# Reading a nanobody interface with a Shimia spike base protein

A proline, its side chain closed into a rigid ring, sits just beyond a short strand on the target, a spike base protein of the RCAP_Rcc01079 family from an unclassified Shimia. The binder is a 115-residue nanobody.

Target sequence, possibly one domain of the protein: MGKDRFLGITSTTGPISYGFAVSPSDGTDLEEVTRSLMVGTTGDVRVTLMDQAEGDSLTLPALQPGALYPFRVKRIWASGSSAGGIIGLV

Starting nanobody: EVQLVESGGGLVQAGESLRLSCAASGSLSSVDAVGWYRQPPGKQREGVAAILPFGIITYAESVKGRFAISKANAKNTVYLQMNSLRPEDTAVYYCKVVRRNDSYWGQGTQVTVSS

Modelled complex:
């Protein structure tokens, strides 16, 4: 299950303070819920957003390196993801 | 299932503009994301532009400032305005629509830019 670093805090709008390399998985949530994502290579990323129902996902098409994508993500799926070098930011 | 039909491709000279259209068979107001991809001759298909959830728009660096993606929900149509075209933009252009984890693709439209 992904971890919300801001549990018990009233705001999620602070600066990014932590990052981790993502190993996409169809069966396991991220250890921490992100505030944003980056990719190392152009591609799609299939995600489950923090407030989506269990098992739901959506594909974020055509993500590009050098951009910061402000999504609160609890799972990054191996199936349906083609971008490489995915980084979760908290 | 959403069916997509691209149009607006053709042969143009470098520096000219084209507007691609992607007509959808279903409502675009209910989709999560839309995108344009292109496949240059002899290369893999690559993402060019997308409208992500919450209205976030992304562009490949090679087209930023020249291309503009938009979506007209009332017309069930996605557009790609392509300005200042270069020979390197020559490719088959594909429209993609995403609903949850389902992706739907058009058949592609050829864009050829001569020098």
């Amino acid at each position: 299950m992904g971890k919300d670093r801001f549990l018990g805090i009233t705001s999620t709008t602070g600066p990014i303070s932590y990052g981790f390399a993502v190993s996409p998985s169809d069966g396991t949530d991220l250890e921490e819920v992100t505030r944003s994502l980056m990719v190392g290579t152009t591609g799609d990323v299939r995600v489950t957003l923090m407030d989506q129902a269990e098992g739901d996902s959506l594909t974020l098409p055509a993500l590009q390196p050098g951009a910061l994508y402000p999504f609160r993500v609890k799972r990054i799926w191996a199936s349906g993801s083609s971008a490489g070098g995915i980084i979760g930011l908290v | 299932e959403v069916q997509l039909v691209e149009s607006g491709g053709g042969l143009v000279q470098a520096g000219e503009s084209l507007r691609l259209s992607c007509a959808a068979s279903g409502s675009l107001s209910s989709v999560d994301a839309v995108g344009w991809y292109r496949q240059p001759p002899g290369k893999q298909r690559e993402g060019v532009a997308a409208i992500l959830p919450f209205g976030i728009i992304t562009y490949a660096e090679s087209v930023k400032g020249r291309f503009a993606i938009s979506k007209a929900n009332a017309k069930n149509t996605v557009y790609l305005q392509m300005n200042s075209l270069r020979p390197e933009d020559t490719a088959v252009y594909y429209c993609k629509v995403v609903r949850r984890n389902d992706s739907y693709w058009g058949q592609g439209t050829q864009v050829t830019v001569s020098s």

All structures and binding outcomes here come from computation, with nothing measured. Residues are numbered sequentially along each chain, without an antibody numbering scheme. Each step makes substitutions in the template, the best design so far, and is compared with it.

At the start, the binder's CDR2 lies against target L60, P61, L63, Y69, P70 and F71. CDR3 reaches target D44 and the stretch from D56 to P61, while framework residues meet target D44, A62 and Q64.

## 1. F54R

What happens when F54R puts a charge in CDR2? Predicted affinity rises, and the variant becomes the template. Binder F54 packs against target F71, whereas arginine makes no lasting contact. The aromatic contact is evidently dispensable, but the contacts do not explain the gain.

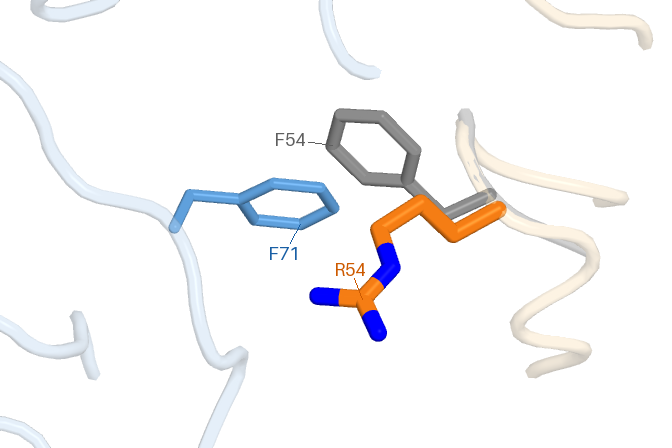
F54R beside target F71, with the old side chain gray, the new one orange and target residues blue. The close-ups each come from a single predicted structure, whose polar contacts are dashed; the text goes by what most predictions agree on, which may be fewer bonds.

## 2. Y59T

Does Y59T, a smaller side chain in CDR2, make a difference? Predicted affinity is essentially unchanged, so the template stays. Both residues only graze target Q64. Binder T58 trades its hydrogen bond with target Y69 for one with the A62 backbone, and some framework contacts lapse, at no apparent net cost.

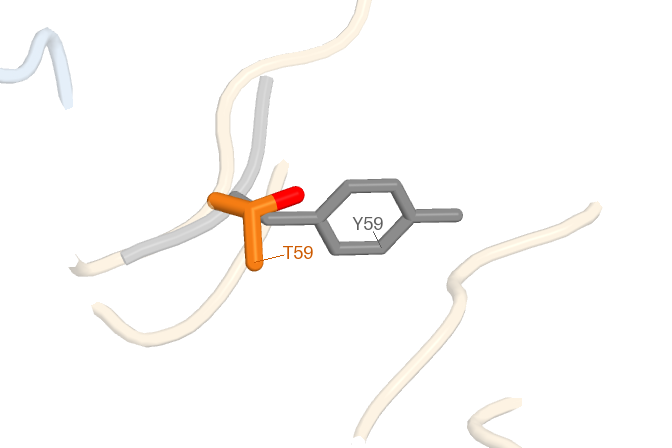
Y59T, with no target residue near enough to draw.

## 3. V98T

How does V98T fare in CDR3? Predicted affinity falls, and the substitution is dropped. Binder V98 packs against target T59 and P61. Threonine, similar in shape but polar, keeps T59 and hydrogen-bonds to its backbone, but loses P61. Framework contacts with target A62 and Q64 also disappear.

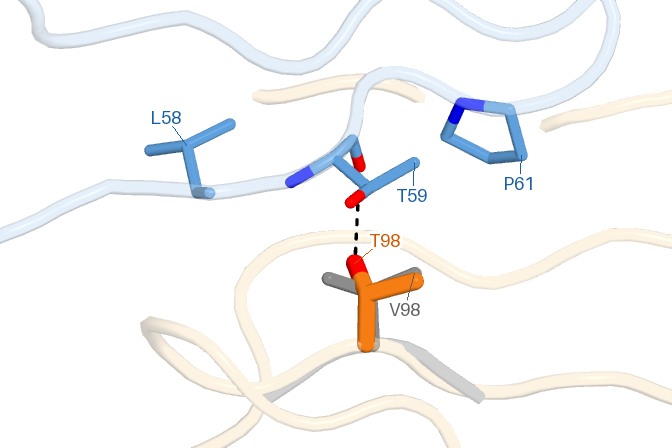
V98T with target L58, T59 and P61.

## 4. I56T

What does I56T do in CDR2? Predicted affinity falls sharply, leaving the template in place. Binder I56 rests on the rings of target P70 and F71, while threonine holds no stable contact. The shorter, more polar side chain probably cannot cover this hydrophobic surface.

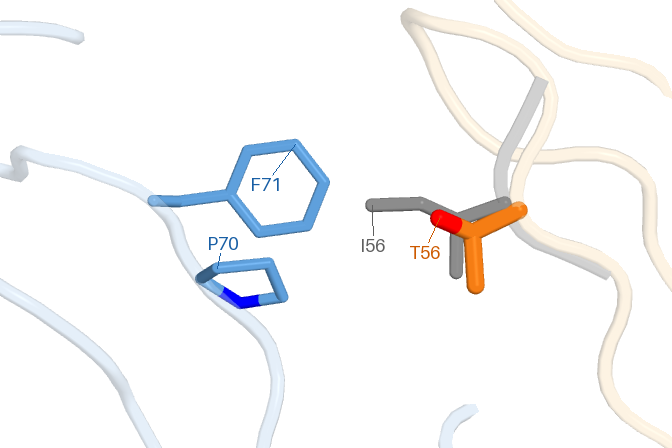
I56T with target P70 and F71.

## 5. V98S

What about V98S? Predicted affinity holds about level, and valine is retained. Like threonine, serine loses target P61 and hydrogen-bonds to the T59 backbone, so that exchange alone cannot explain step 3. Here the framework contacts survive and binder N101 gains a hydrogen bond to target D56, which may account for the difference.

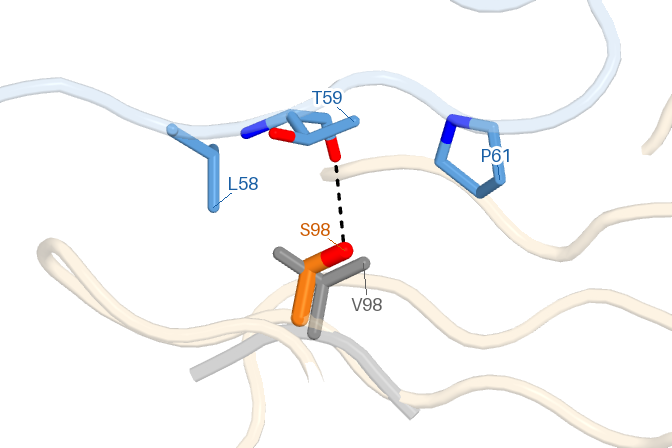
V98S with target L58, T59 and P61.

## 6. L52F + P53H + R100F + S103K

How does the calculation treat L52F + P53H + R100F + S103K? The set is strongly disfavored and is discarded. In the template, binder L52 nestles among target L60, P61, L63, Y69 and F71, with binder P53 against L60 and F71. Binder R100 forms a salt bridge with target D56, and S103 brushes target T59. The variant has no reliable modelled placement, and no single substitution can be blamed.

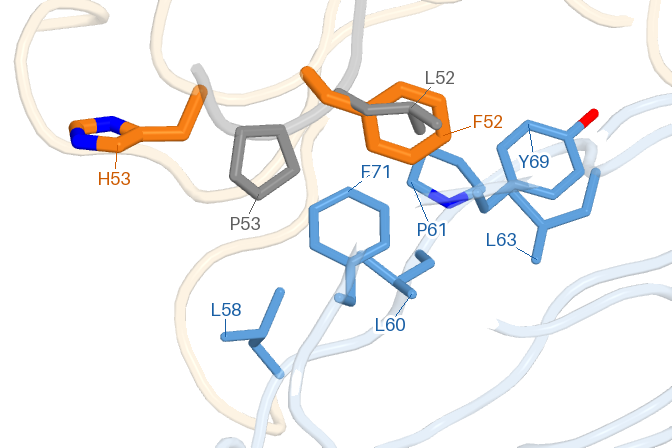
L52F + P53H laid onto the earlier pose, with target L58, L60, P61, L63, Y69 and F71.

## 7. L52F + N101D

What follows from L52F + N101D? Predicted affinity decreases steeply, and neither is kept. Again no dependable pose emerges. Phenylalanine may crowd the hydrophobic patch that binder L52 occupies. Alternatively, replacing binder N101, which hydrogen-bonds to target S57, with aspartate may bring repulsion from neighboring target D56.

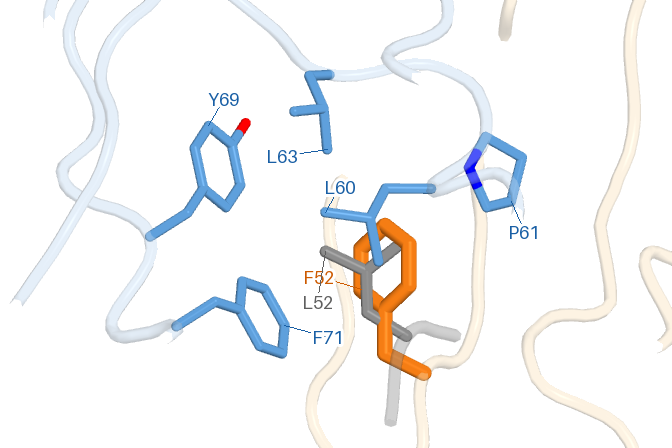
L52F laid onto the earlier pose, with target L60, P61, L63, Y69 and F71.

## 8. P53T

And P53T on its own? It is heavily disfavored by the calculation, so proline stays. Binder P53 packs against target L60 and F71, but the threonine variant cannot be placed with confidence. Proline may supply both a nonpolar surface and a backbone restraint that shapes CDR2.

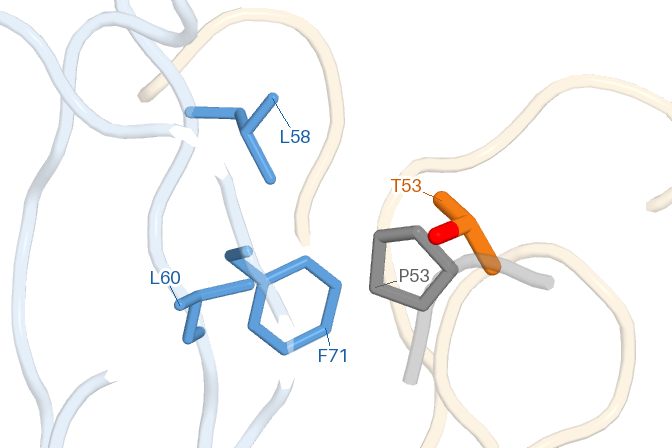
P53T laid onto the earlier pose, with target L58, L60 and F71.

## 9. L52M

Where does L52M lead? Predicted affinity decreases, and the template keeps leucine. Methionine touches the same target residues, but binder Y37, P53 and V98 lose packing against target A62, L60 and P61, respectively. Leucine's compact, branched shape may seat the surrounding interface better than a flexible chain does.

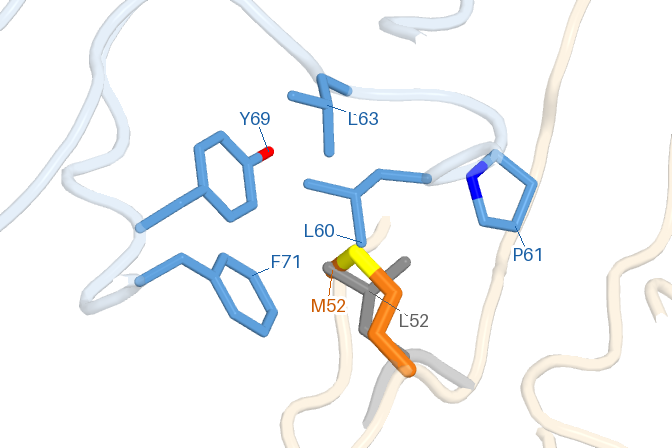
L52M with target L60, P61, L63, Y69 and F71.

## 10. R100G + S103D

What is the effect of R100G + S103D in CDR3? Predicted affinity increases, and both enter the template. Glycine gives up the salt bridge to target D56 and only skims S57 and L58. Binder D103 packs against and hydrogen-bonds to target T59, which serine scarcely reached. That bond is a plausible source of the gain, though the substitutions are not tested separately.

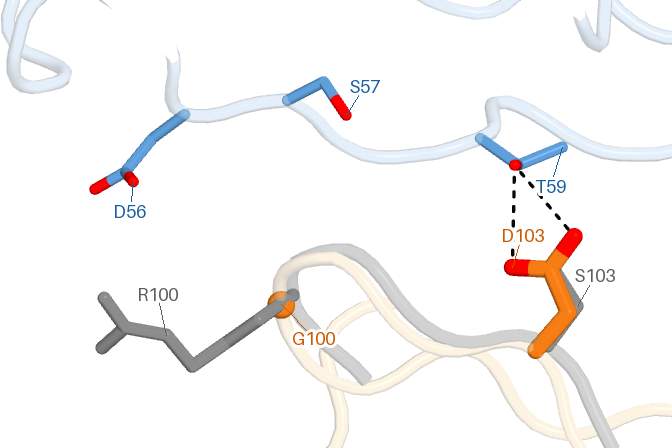
R100G + S103D with target D56, S57 and T59.

## 11. V34A + V98T + R99L + G100R

How does V34A + V98T + R99L + G100R compare? Predicted affinity falls a long way, and the template stands. Binder R100 restores the salt bridge to target D56, and T98 packs against target L58 and T59. Binder positions 34 and 99 make little or no contact before or after. V98T is suspect after step 3, but the contacts do not explain so large a loss.

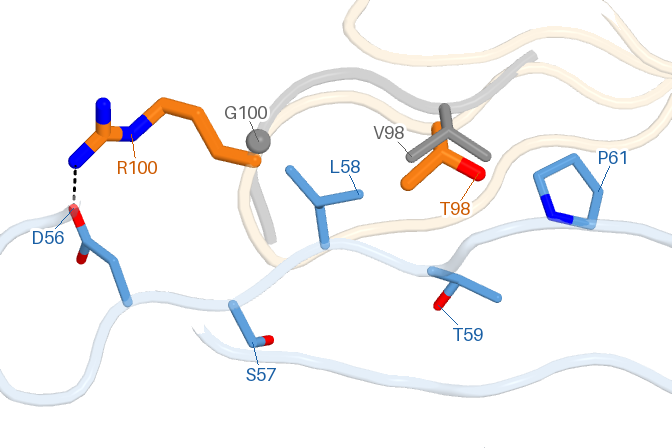
V98T + G100R with target D56, S57, L58, T59 and P61.

## 12. D32N + V34A + G55D + G100L

What comes of D32N + V34A + G55D + G100L? The combination is favored by the calculation and becomes the template. Binder L100 now packs against target D56, and N101 gains a backbone-to-backbone hydrogen bond with target S57. Binder N32 touches target L58 as aspartate did, A34 remains marginal, and D55 makes no steady contact. A better-seated CDR3 may be responsible, but credit belongs to the group.

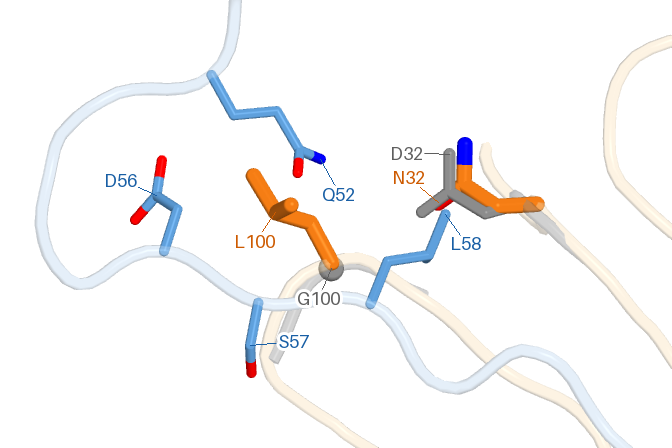
G100L + D32N with target Q52, D56, S57 and L58.

## 13. L52Y + K96H

What does L52Y + K96H bring? Predicted affinity decreases greatly, and the pair is set aside. The binder shifts, with Y52 keeping target L63, Y69 and F71 but losing L60 and P61. Histidine, shorter than lysine and mostly neutral, loses the salt bridge from binder position 96 to target D44. Binder Y37 also loses its hydrogen bond to D44. Either substitution could drive the shift.

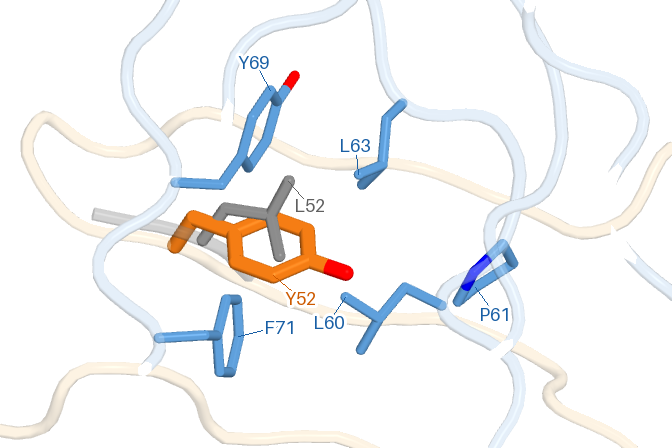
L52Y with target L60, P61, L63, Y69 and F71, the old binder laid onto the new pose.

## 14. A34K + Y59F + V98L + R99L

How is A34K + Y59F + V98L + R99L ranked? It is strongly disfavored by the calculation and goes no further. The pose moves, and none of the new residues holds a contact. Binder V98 packs against target L58, T59 and P61 in the template, while the other replaced residues only graze the target. Extra bulk at binder position 34 or 98 may dislodge the interface.

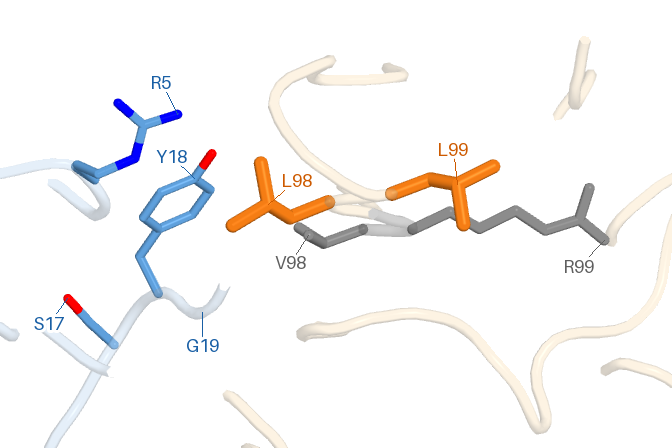
V98L + R99L with target R5, S17, Y18 and G19, the old binder laid onto the new pose.

## 15. L52I + T58E + L100F + D103Y

What results from L52I + T58E + L100F + D103Y? Predicted affinity falls steeply, so none is carried forward. No trustworthy pose is found. The set alters packing at binder positions 52 and 100 and replaces binder T58 and D103, which hydrogen-bond to target Y69 and T59, respectively. Their separate effects remain unknown.

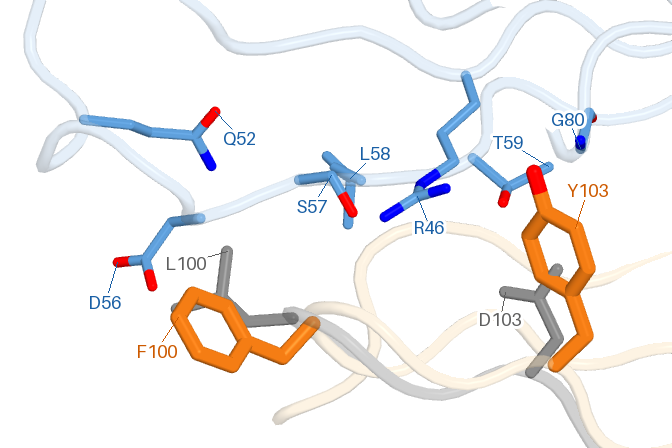
L100F + D103Y laid onto the earlier pose, with target R46, Q52, D56, S57, L58, T59 and G80.

## 16. K96Q

What if K96Q is made alone? Predicted affinity decreases sharply, and lysine remains. Neutral glutamine loses the salt bridge to target D44 and only brushes T59 and P61. The binder shifts, shedding framework contacts with target A62 and Q64. Together with step 13, this suggests that the charge pair anchors the pose.

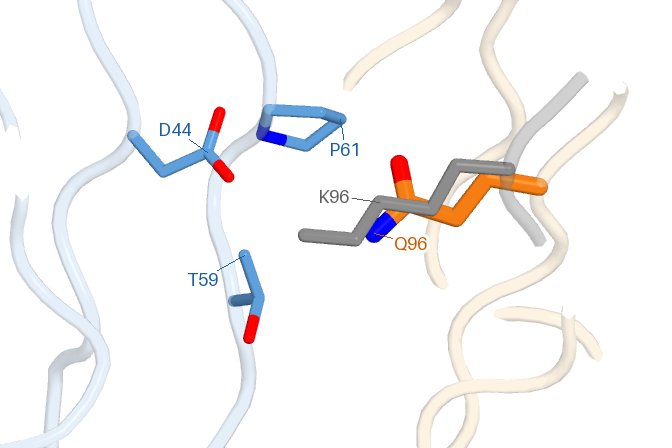
K96Q with target D44, T59 and P61.

## 17. V98L + N101Y

How does V98L + N101Y turn out? The calculation strongly disfavors it, and the template is unchanged. The variant has no credible modelled pose. Leucine enlarges the side chain facing target L58, T59 and P61, while tyrosine replaces binder N101, which hydrogen-bonds to target D56 and S57. Crowding at either position is possible.

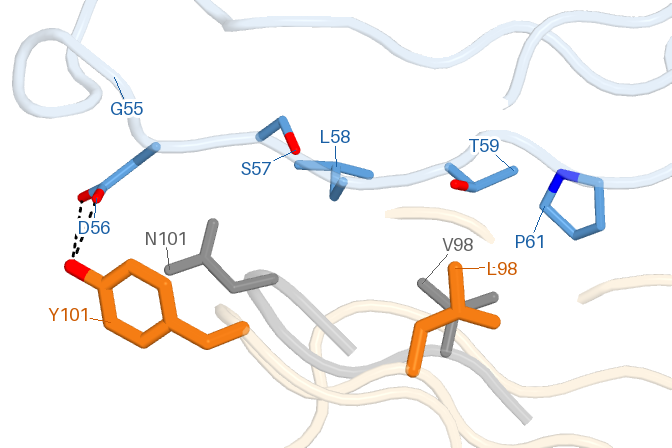
V98L + N101Y with target G55, D56, S57, L58, T59 and P61.

## 18. V98Y

What does V98Y do by itself? Predicted affinity falls markedly, and valine stays. Tyrosine keeps target T59 and P61 but loses L58. Binder K96 also loses its salt bridge to target D44, and Y37 no longer packs against that aspartate. The large ring probably disrupts this neighboring anchor.

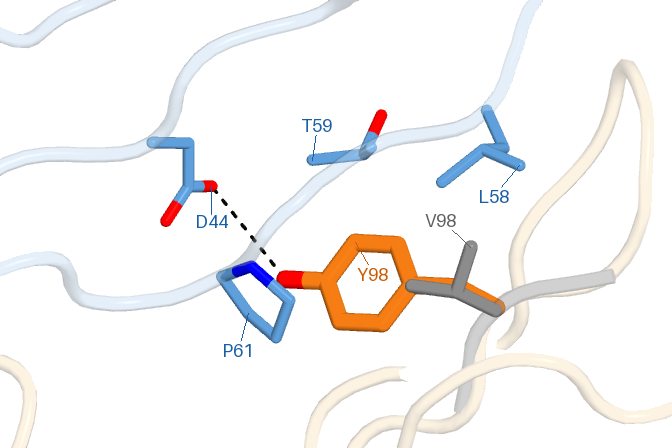
V98Y with target D44, L58, T59 and P61.

## What this target wants

The best design is the template from step 12, carrying D32N + V34A + F54R + G55D + R100L + S103D. Its predicted affinity is far above that of the start, and its interface is modelled with confidence.

Final nanobody: EVQLVESGGGLVQAGESLRLSCAASGSLSSVNAAGWYRQPPGKQREGVAAILPRDIITYAESVKGRFAISKANAKNTVYLQMNSLRPEDTAVYYCKVVRLNDDYWGQGTQVTVSS

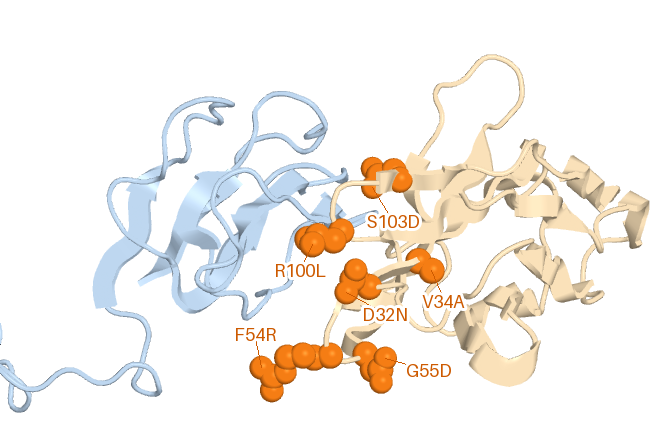
The final complex, with the target pale blue, the binder pale orange and side chains that differ from the start as orange spheres.

The predictions favor compact nonpolar side chains at binder L52, P53 and I56, covering the target's hydrophobic surface from L60 to F71. They also favor a positive charge at binder K96, opposite target D44, which framework Y37 hydrogen-bonds as well. Binder position 98 does best when small, with valine or serine, although threonine fares worse.

Along target D56 to T59, the favored design uses packing from binder L100 and hydrogen bonds from N101 and D103, though none is tested alone. The salt bridge to target D56 appears dispensable, and binder positions 54 and 59 accept the polar residues tried.

The calculations argue against neutralizing binder K96, putting threonine at 53 or 56, or enlarging 98. Every variant that replaces binder L52 is also disfavored, even when the new side chain reaches the same target residues.